The target is an XRE family transcriptional regulator from Campylobacterales.

Target sequence: MKDIENLNKDYVQNLYITIGKNVKKIREEKKVSQLALAQAIGHKSVTVISCCEICYKNYHFNIEHLAKIAYVLDVDIEDFFKIK

Starting binder sequence: NKAAKIIEKAYKVVKKRIKNAKSPKEKKKAKNVLIDFGIFAYMYAVYGESFATESDLEELAAYIEEKGEGEEIPISEEEGEEMLEEAIEILEKQ

The two are predicted to dock like this:
Amino acid sequence: MKDIENLNKDYVQNLYITIGKNVKKIREEKKVSQLALAQAIGHKSVTVISCCEICYKNYHFNIEHLAKIAYVLDVDIEDFFKIK
Amino acid sequence: NKAAKIIEKAYKVVKKRIKNAKSPKEKKKAKNVLIDFGIFAYMYAVYGESFATESDLEELAAYIEEKGEGEEIPISEEEGEEMLEEAIEILEKQ
């Protein structure tokens, strides 16, 4: 097993940033607004989508968010994890 | 600036809604909208297109003006107002 102390200390935060960028990219490709996506996954407020897409402060998409977003946008959840 | 005028108009609507609320429940709903809009407006002003488009701003403002709802966020109404005012100031410099 690898030593966890050798993991880049920013690795997890950079992963959240990548996920947020991919959600934004795919949402825009589908021509869905931030408000429309928030409402489609059961939120009254745009804040979850808008803040998680850029990881504002401590915001990030969790697995439940990603599963719902993948479903409503008709994409595979793993598309949010692709590095480009 | 067009974006600043959009924000100011929606801000005035939400402030009147808070002031005129008839119940604690209605007042809390209006405060949640102020806070949600404050975060969005600030992020829009600071991050621009990497955060949201002008179309996203226009849609949110229209939603708010037609009695859109917000969600509870753990920041104060005062912080939300400061974020809105700062967003207007930033955008007016552009």

All structures here are computed, and every effect on binding is predicted from them rather than measured.

The first design gives the binder methionine in place of Phe40 and tyrosine in place of Asp56, and ranks far lower than the start. Phe40, on helix 2, lies against target Val46 and Ser50, while Asp56, on helix 3, hydrogen-bonds to the backbone of target Gln34. The variant cannot be placed reliably, so its contacts are unknown.

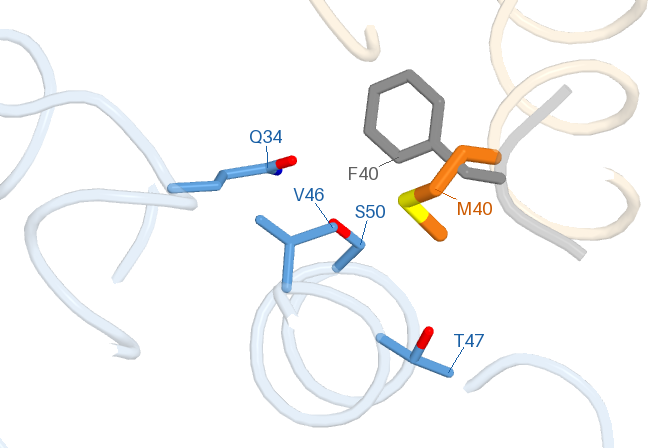
Methionine (orange) in place of Phe40 (gray), with target Gln34, Val46, Thr47 and Ser50 in blue. Dashes in these pictures mark polar contacts in a single prediction; the discussion ignores those that don't recur across predictions.

With phenylalanine in place of Met43 and aspartate in place of Glu71, the design ranks lower. Met43 rests on target Ile54 and Tyr56, and the loop residue Glu71 hydrogen-bonds to target His43 and the Lys44 backbone. Aspartate may be too short to reach both, although the new pose is uncertain.

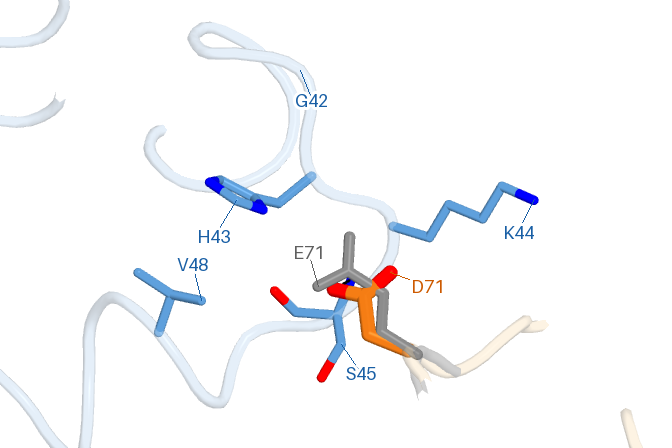
Aspartate in place of Glu71, beside target His43, Lys44 and Ser45.

Lysine in place of Phe40 with isoleucine in place of Glu71 is predicted to be very damaging. No dependable complex emerges, but the pair would bring a charge toward the target's nonpolar Val46 and remove the glutamate's hydrogen bonds.

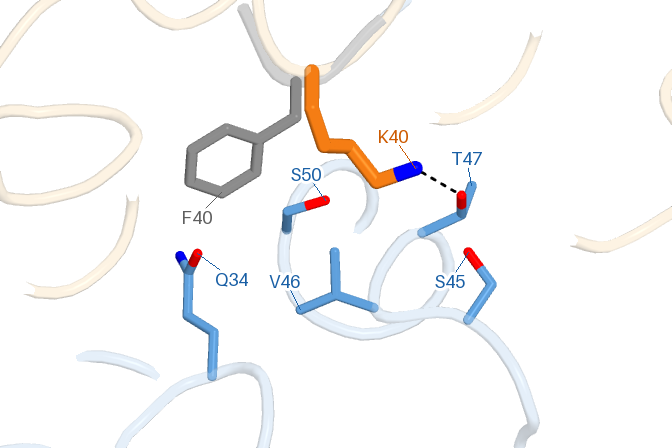
Lysine in place of Phe40, near target Val46 and Ser50.

Asparagine in place of Asp36 with histidine in place of Phe51 ranks higher and becomes the running best. Asn36, on helix 2, keeps the hydrogen bonds to target Ser45 and Thr47 and now also packs against Ser45. In the loop, His51 preserves the backbone hydrogen bonds to target Lys24 and Gln34 and the packing on Ser50 and Ile54. Binder Met43 and Tyr47 gain contact with target Cys51 and Tyr56, respectively. A snugger helix 2 may explain the gain, which neither substitution can claim alone.

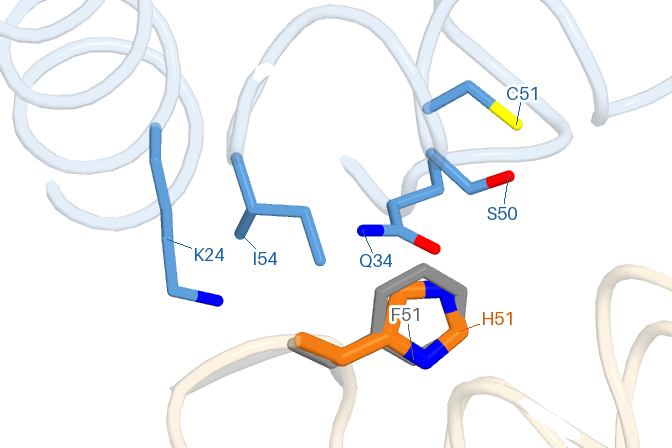
Histidine in place of Phe51, with target Lys24, Gln34, Ser50 and Ile54.

The next design adds methionine in place of His51, glutamate in place of Tyr63, asparagine in place of Gly70 and tryptophan in place of Ile73. It ranks far lower, with no trustworthy pose. In the running best, Tyr63 covers target Leu35 and bonds to the Lys44 backbone, and Ile73 meets target Thr47, so several contacts are at risk together.

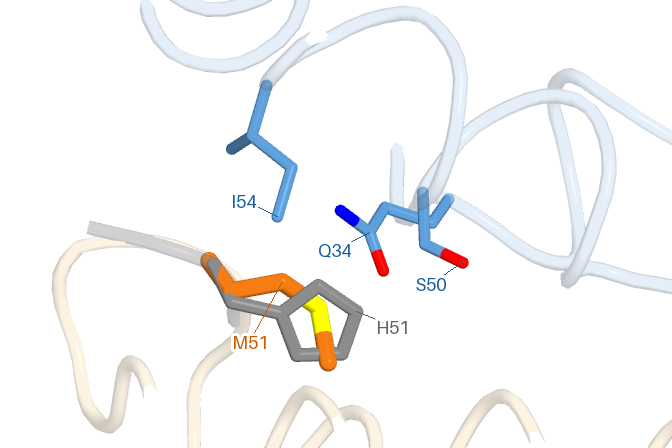
Methionine in place of His51, near target Gln34, Ser50 and Ile54.

A design with methionine in place of Phe40 and glutamine in place of His51 is predicted to bind much more weakly. Both original rings lie against target Ser50. Flexible chains may fill that space less well, though their placement is unresolved.

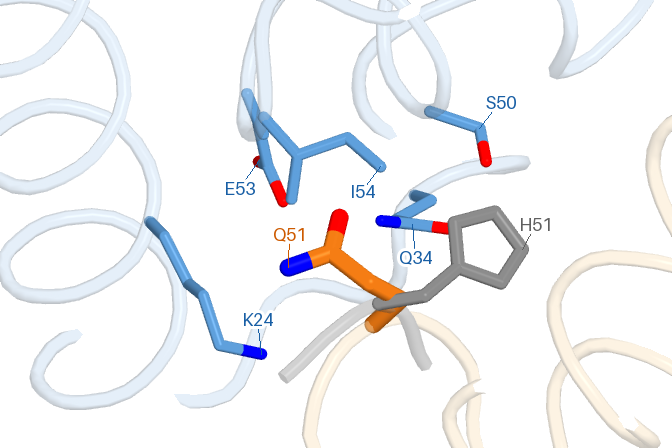
Glutamine in place of His51, beside target Gln34, Ser50 and Ile54.

Tyrosine in place of His51 with glutamine in place of Tyr63 ranks far lower. The binding mode is unclear, but the longer ring may crowd target Ser50 and Ile54, and glutamine offers target Leu35 less nonpolar surface.

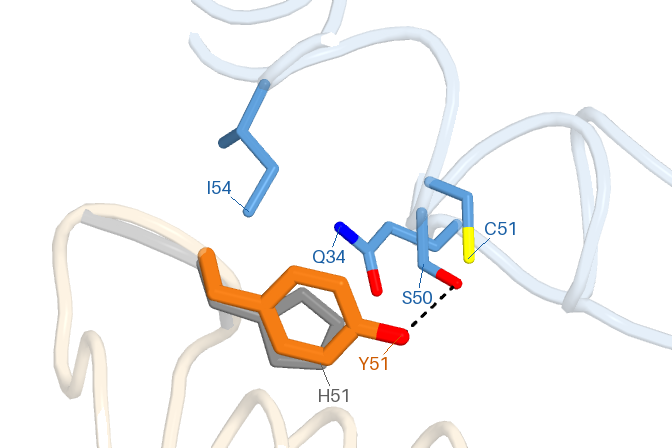
Tyrosine in place of His51, with target Ser50, Cys51 and Ile54.

Histidine in place of Gly70 with leucine in place of Glu71 is predicted to be strongly damaging. Gly70 only grazes target Lys44 and Ser45, whereas Glu71 makes side-chain hydrogen bonds that leucine cannot. Their loss is a plausible cause, with no reliable structure to confirm it.

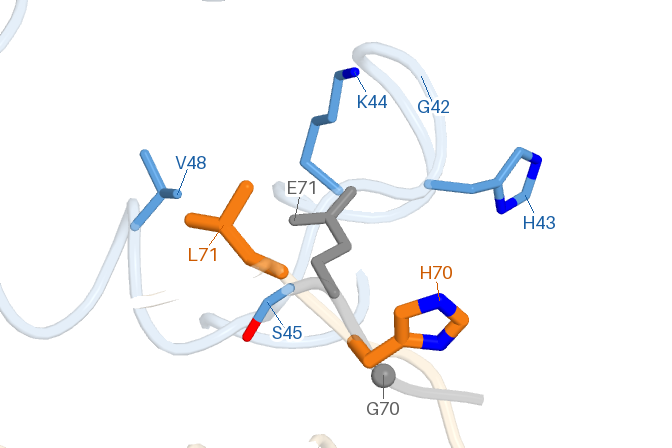
Leucine in place of Glu71 and histidine in place of Gly70, near target His43, Lys44 and Ser45.

With isoleucine in place of Tyr42 and asparagine in place of Gly70, the design ranks far lower and has no settled pose. Tyr42 merely brushes target Tyr56, and Gly70 is similarly peripheral, so the contacts do not explain the drop.

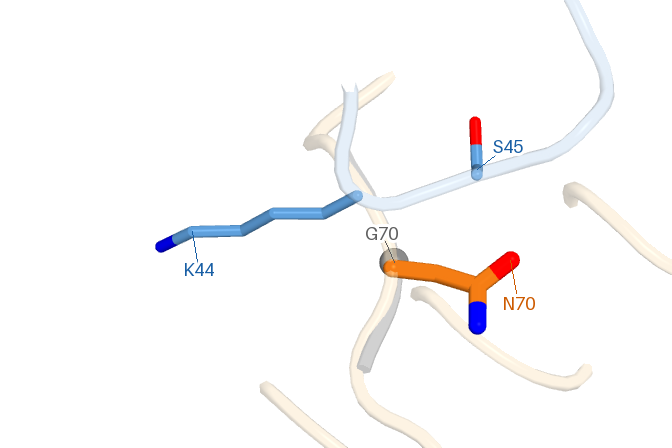
Asparagine in place of Gly70, beside target Lys44 and Ser45.

Tyrosine in place of Met43, methionine in place of Glu59, lysine in place of Glu69 and aspartate in place of Glu71 together rank far lower. The new geometry is uncertain, but Glu59 normally hydrogen-bonds to target Ser33, and Glu69 forms a salt bridge with target Lys44 that another lysine cannot reproduce.

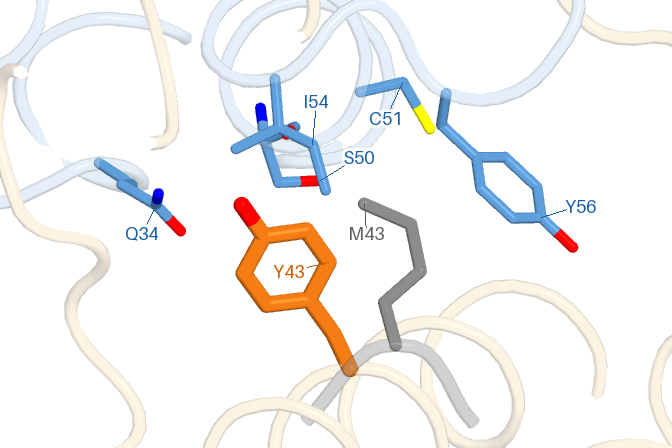
Tyrosine in place of Met43, overlaid on the earlier design's pose, with target Cys51, Ile54 and Tyr56.

Tyrosine in place of both Asn36 and Glu71 is predicted to weaken binding greatly. The original polar side chains converge on target Ser45, where two bulky rings may not fit, although the model cannot position the variant with confidence.

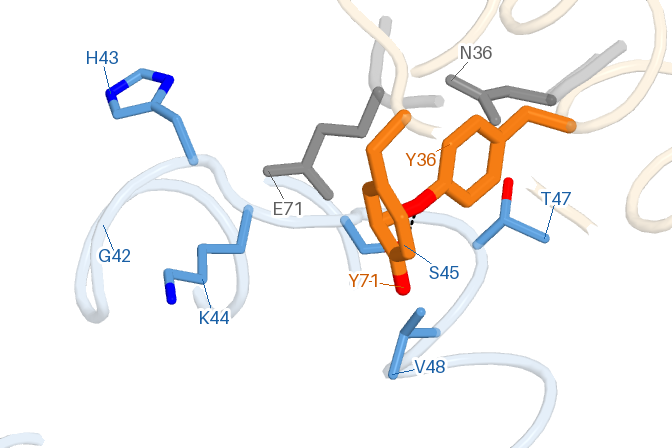
Tyrosine in place of both Glu71 and Asn36, around target His43, Ser45 and Thr47.

Another design carries tyrosine in place of Ile39, threonine in place of Ala52, glutamine in place of Glu69 and threonine in place of Glu71. It ranks far lower, and its contacts are undetermined. Ile39 leans on target Tyr56 and Ala52 scarcely reaches the target, while neutralizing both glutamates would remove their attraction to target Lys44.

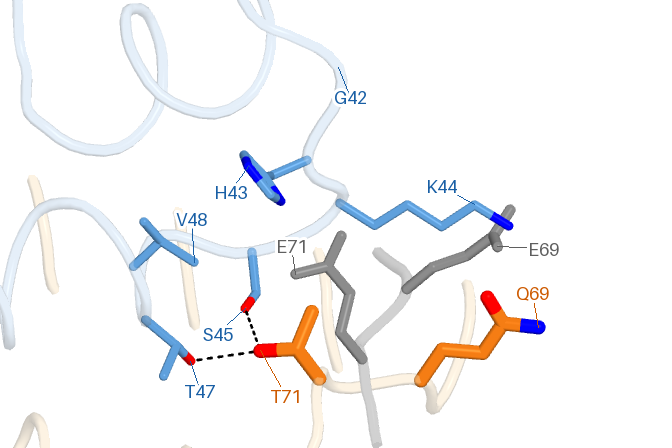
Threonine in place of Glu71 and glutamine in place of Glu69, near target His43, Lys44 and Ser45.

With threonine in place of His51 and tryptophan in place of Glu71, the modelled interface deteriorates. Thr51 keeps the backbone bond to target Gln34 but loses the one to Lys24 and the packing on Ser50 and Ile54. Trp71 lies against target His43 and Val48 without hydrogen bonding, and binder Tyr63 loses its bond to target Lys44. The new packing apparently fails to compensate.

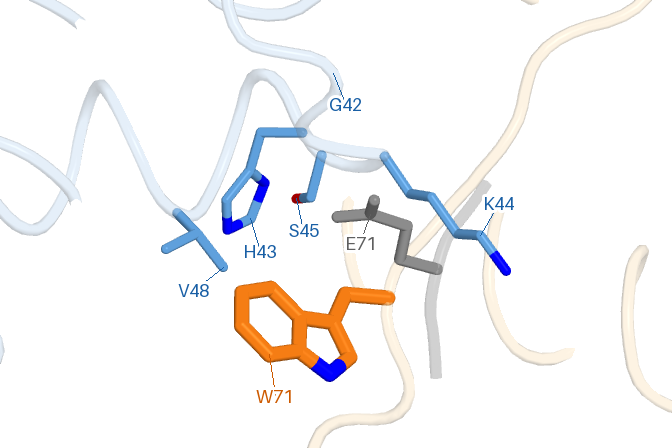
Tryptophan in place of Glu71, with target His43, Lys44 and Val48.

Glutamate in place of the binder's own Ser50, with valine in place of Glu59, is predicted to be advantageous and gives the new running best. Position 50 remains barely in reach of target Lys24 and Ile54. Val59 stays against target Leu35 but gives up the hydrogen bond to Ser33. The benefit may be indirect, since binder Asp56 gains a salt bridge with target Arg27.

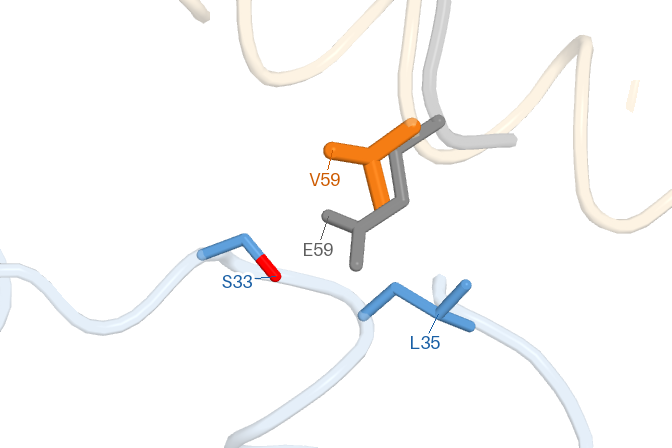
Valine in place of Glu59, beside target Ser33 and Leu35.

Next come asparagine in place of Met43, glutamate in place of Val59, valine in place of Leu60 and phenylalanine in place of Ile75. The modelled interface improves, and all four are carried forward. Asn43 retains target Ile54 and Tyr56 but releases Cys51, Glu59 restores the bond to target Ser33, and Val60 still meets target Val46. Phe75 reaches target Lys57, where isoleucine had no steady contact, and binder Tyr63 now packs against target Lys44. These gains seem to outweigh binder Asp56 losing its salt bridge and Tyr47 leaving target Tyr56.

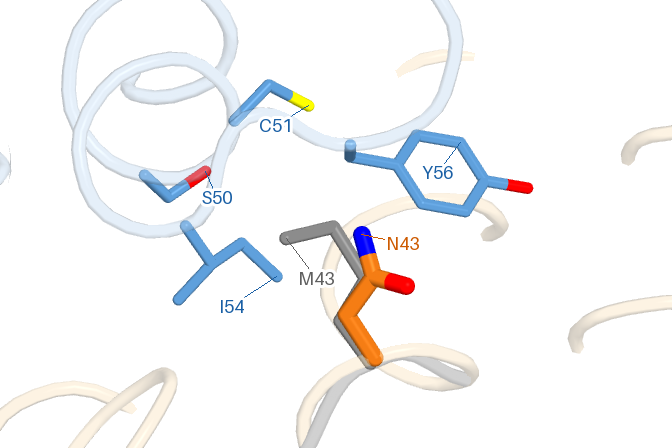
Asparagine in place of Met43, near target Cys51, Ile54 and Tyr56.

Glutamine in place of Phe40 with lysine in place of Glu69 ranks far lower. Gln40 still touches target Val46 but trades packing on Ser50 for a hydrogen bond. Lys69 stays beside target Lys44 without the salt bridge. Lost aromatic surface and adjacent like charges probably both count against the design.

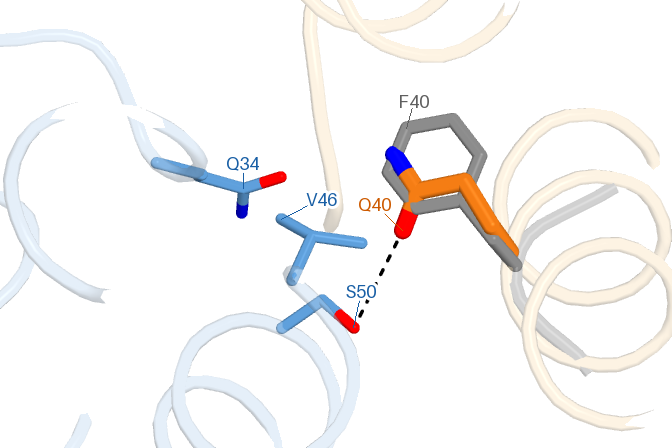
Glutamine in place of Phe40, with target Gln34, Val46 and Ser50.

With leucine in place of Ile39 and aspartate in place of Glu71, the design is predicted to bind more weakly. Leu39 adds contact with target Cys51. Asp71 bonds to target Lys44 and Ser45 but no longer reaches His43, suggesting that length matters as well as charge. Binder Asn43 and Phe75 also lose target Ile54 and Lys57, respectively.

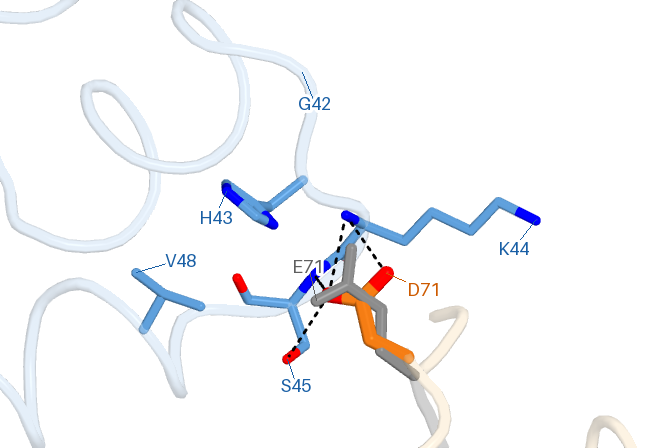
Aspartate in place of Glu71, near target His43, Lys44 and Ser45.

Proline in place of Glu49 with valine in place of Ile64 is predicted to be tolerated, ranking about level, and the running best is retained. Before and after, position 49 only skims target Lys24 and position 64 makes no steady target contact.

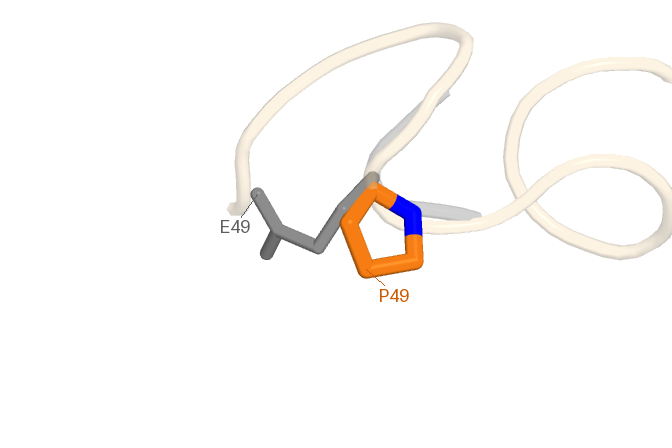
Proline in place of Glu49, with no target residue close enough to show.

Glutamine in place of Asn36, tyrosine in place of Phe40, tryptophan in place of Val60 and aspartate in place of Glu69 together rank far lower. Tyr40 adds a hydrogen bond to target Gln34, Trp60 spreads onto target Leu35 and Ser45, and Asp69 keeps the salt bridge. However, Gln36 loses the bond to target Thr47, and binder Tyr63 and Glu71 let go of target Lys44 and Ser45, respectively. The added bulk may displace established contacts.

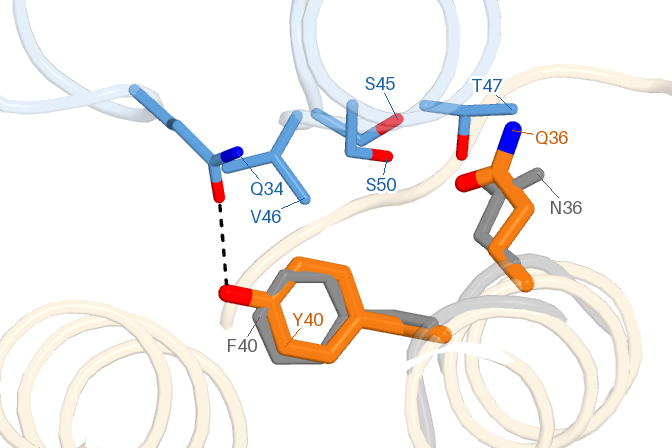
Tyrosine in place of Phe40 and glutamine in place of Asn36, with target Gln34, Ser45, Val46 and Thr47.

The best design overall is the fifteenth, which ranks far higher than the start and has a confidently modelled interface. It differs from the start in carrying Asn36, Asn43, Glu50, His51, Val60 and Phe75.

Final binder sequence: NKAAKIIEKAYKVVKKRIKNAKSPKEKKKAKNVLINFGIFAYNYAVYGEEHATESDLEEVAAYIEEKGEGEEIPFSEEEGEEMLEEAIEILEKQ

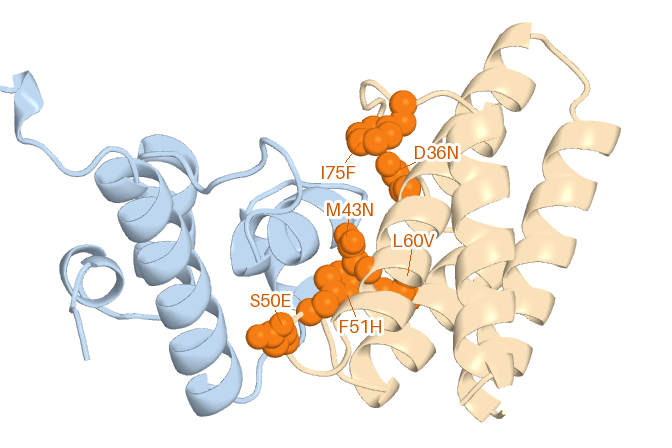
The final complex, with the target pale blue, the binder pale orange and the side chains that differ from the start as orange spheres.

Because substitutions always come in groups, the preferences at single positions are inferences. Along the target stretch from His43 to Thr47, the predictions favor well-fitted polar partners: asparagine at binder position 36, tyrosine at 63, an acid at 69 and the full reach of glutamate at 71. Over target Val46, Ser50 and Ile54, they favor phenylalanine at binder position 40, a modest aliphatic residue at 60 and a compact ring such as histidine at 51. Binder Asp56 holds target Gln34, while position 59 accepts glutamate or valine. They disfavor replacing Phe40 or Glu71, a positive charge at 69 and large rings at 36, 43 or 60, even where a substitution adds contacts of its own.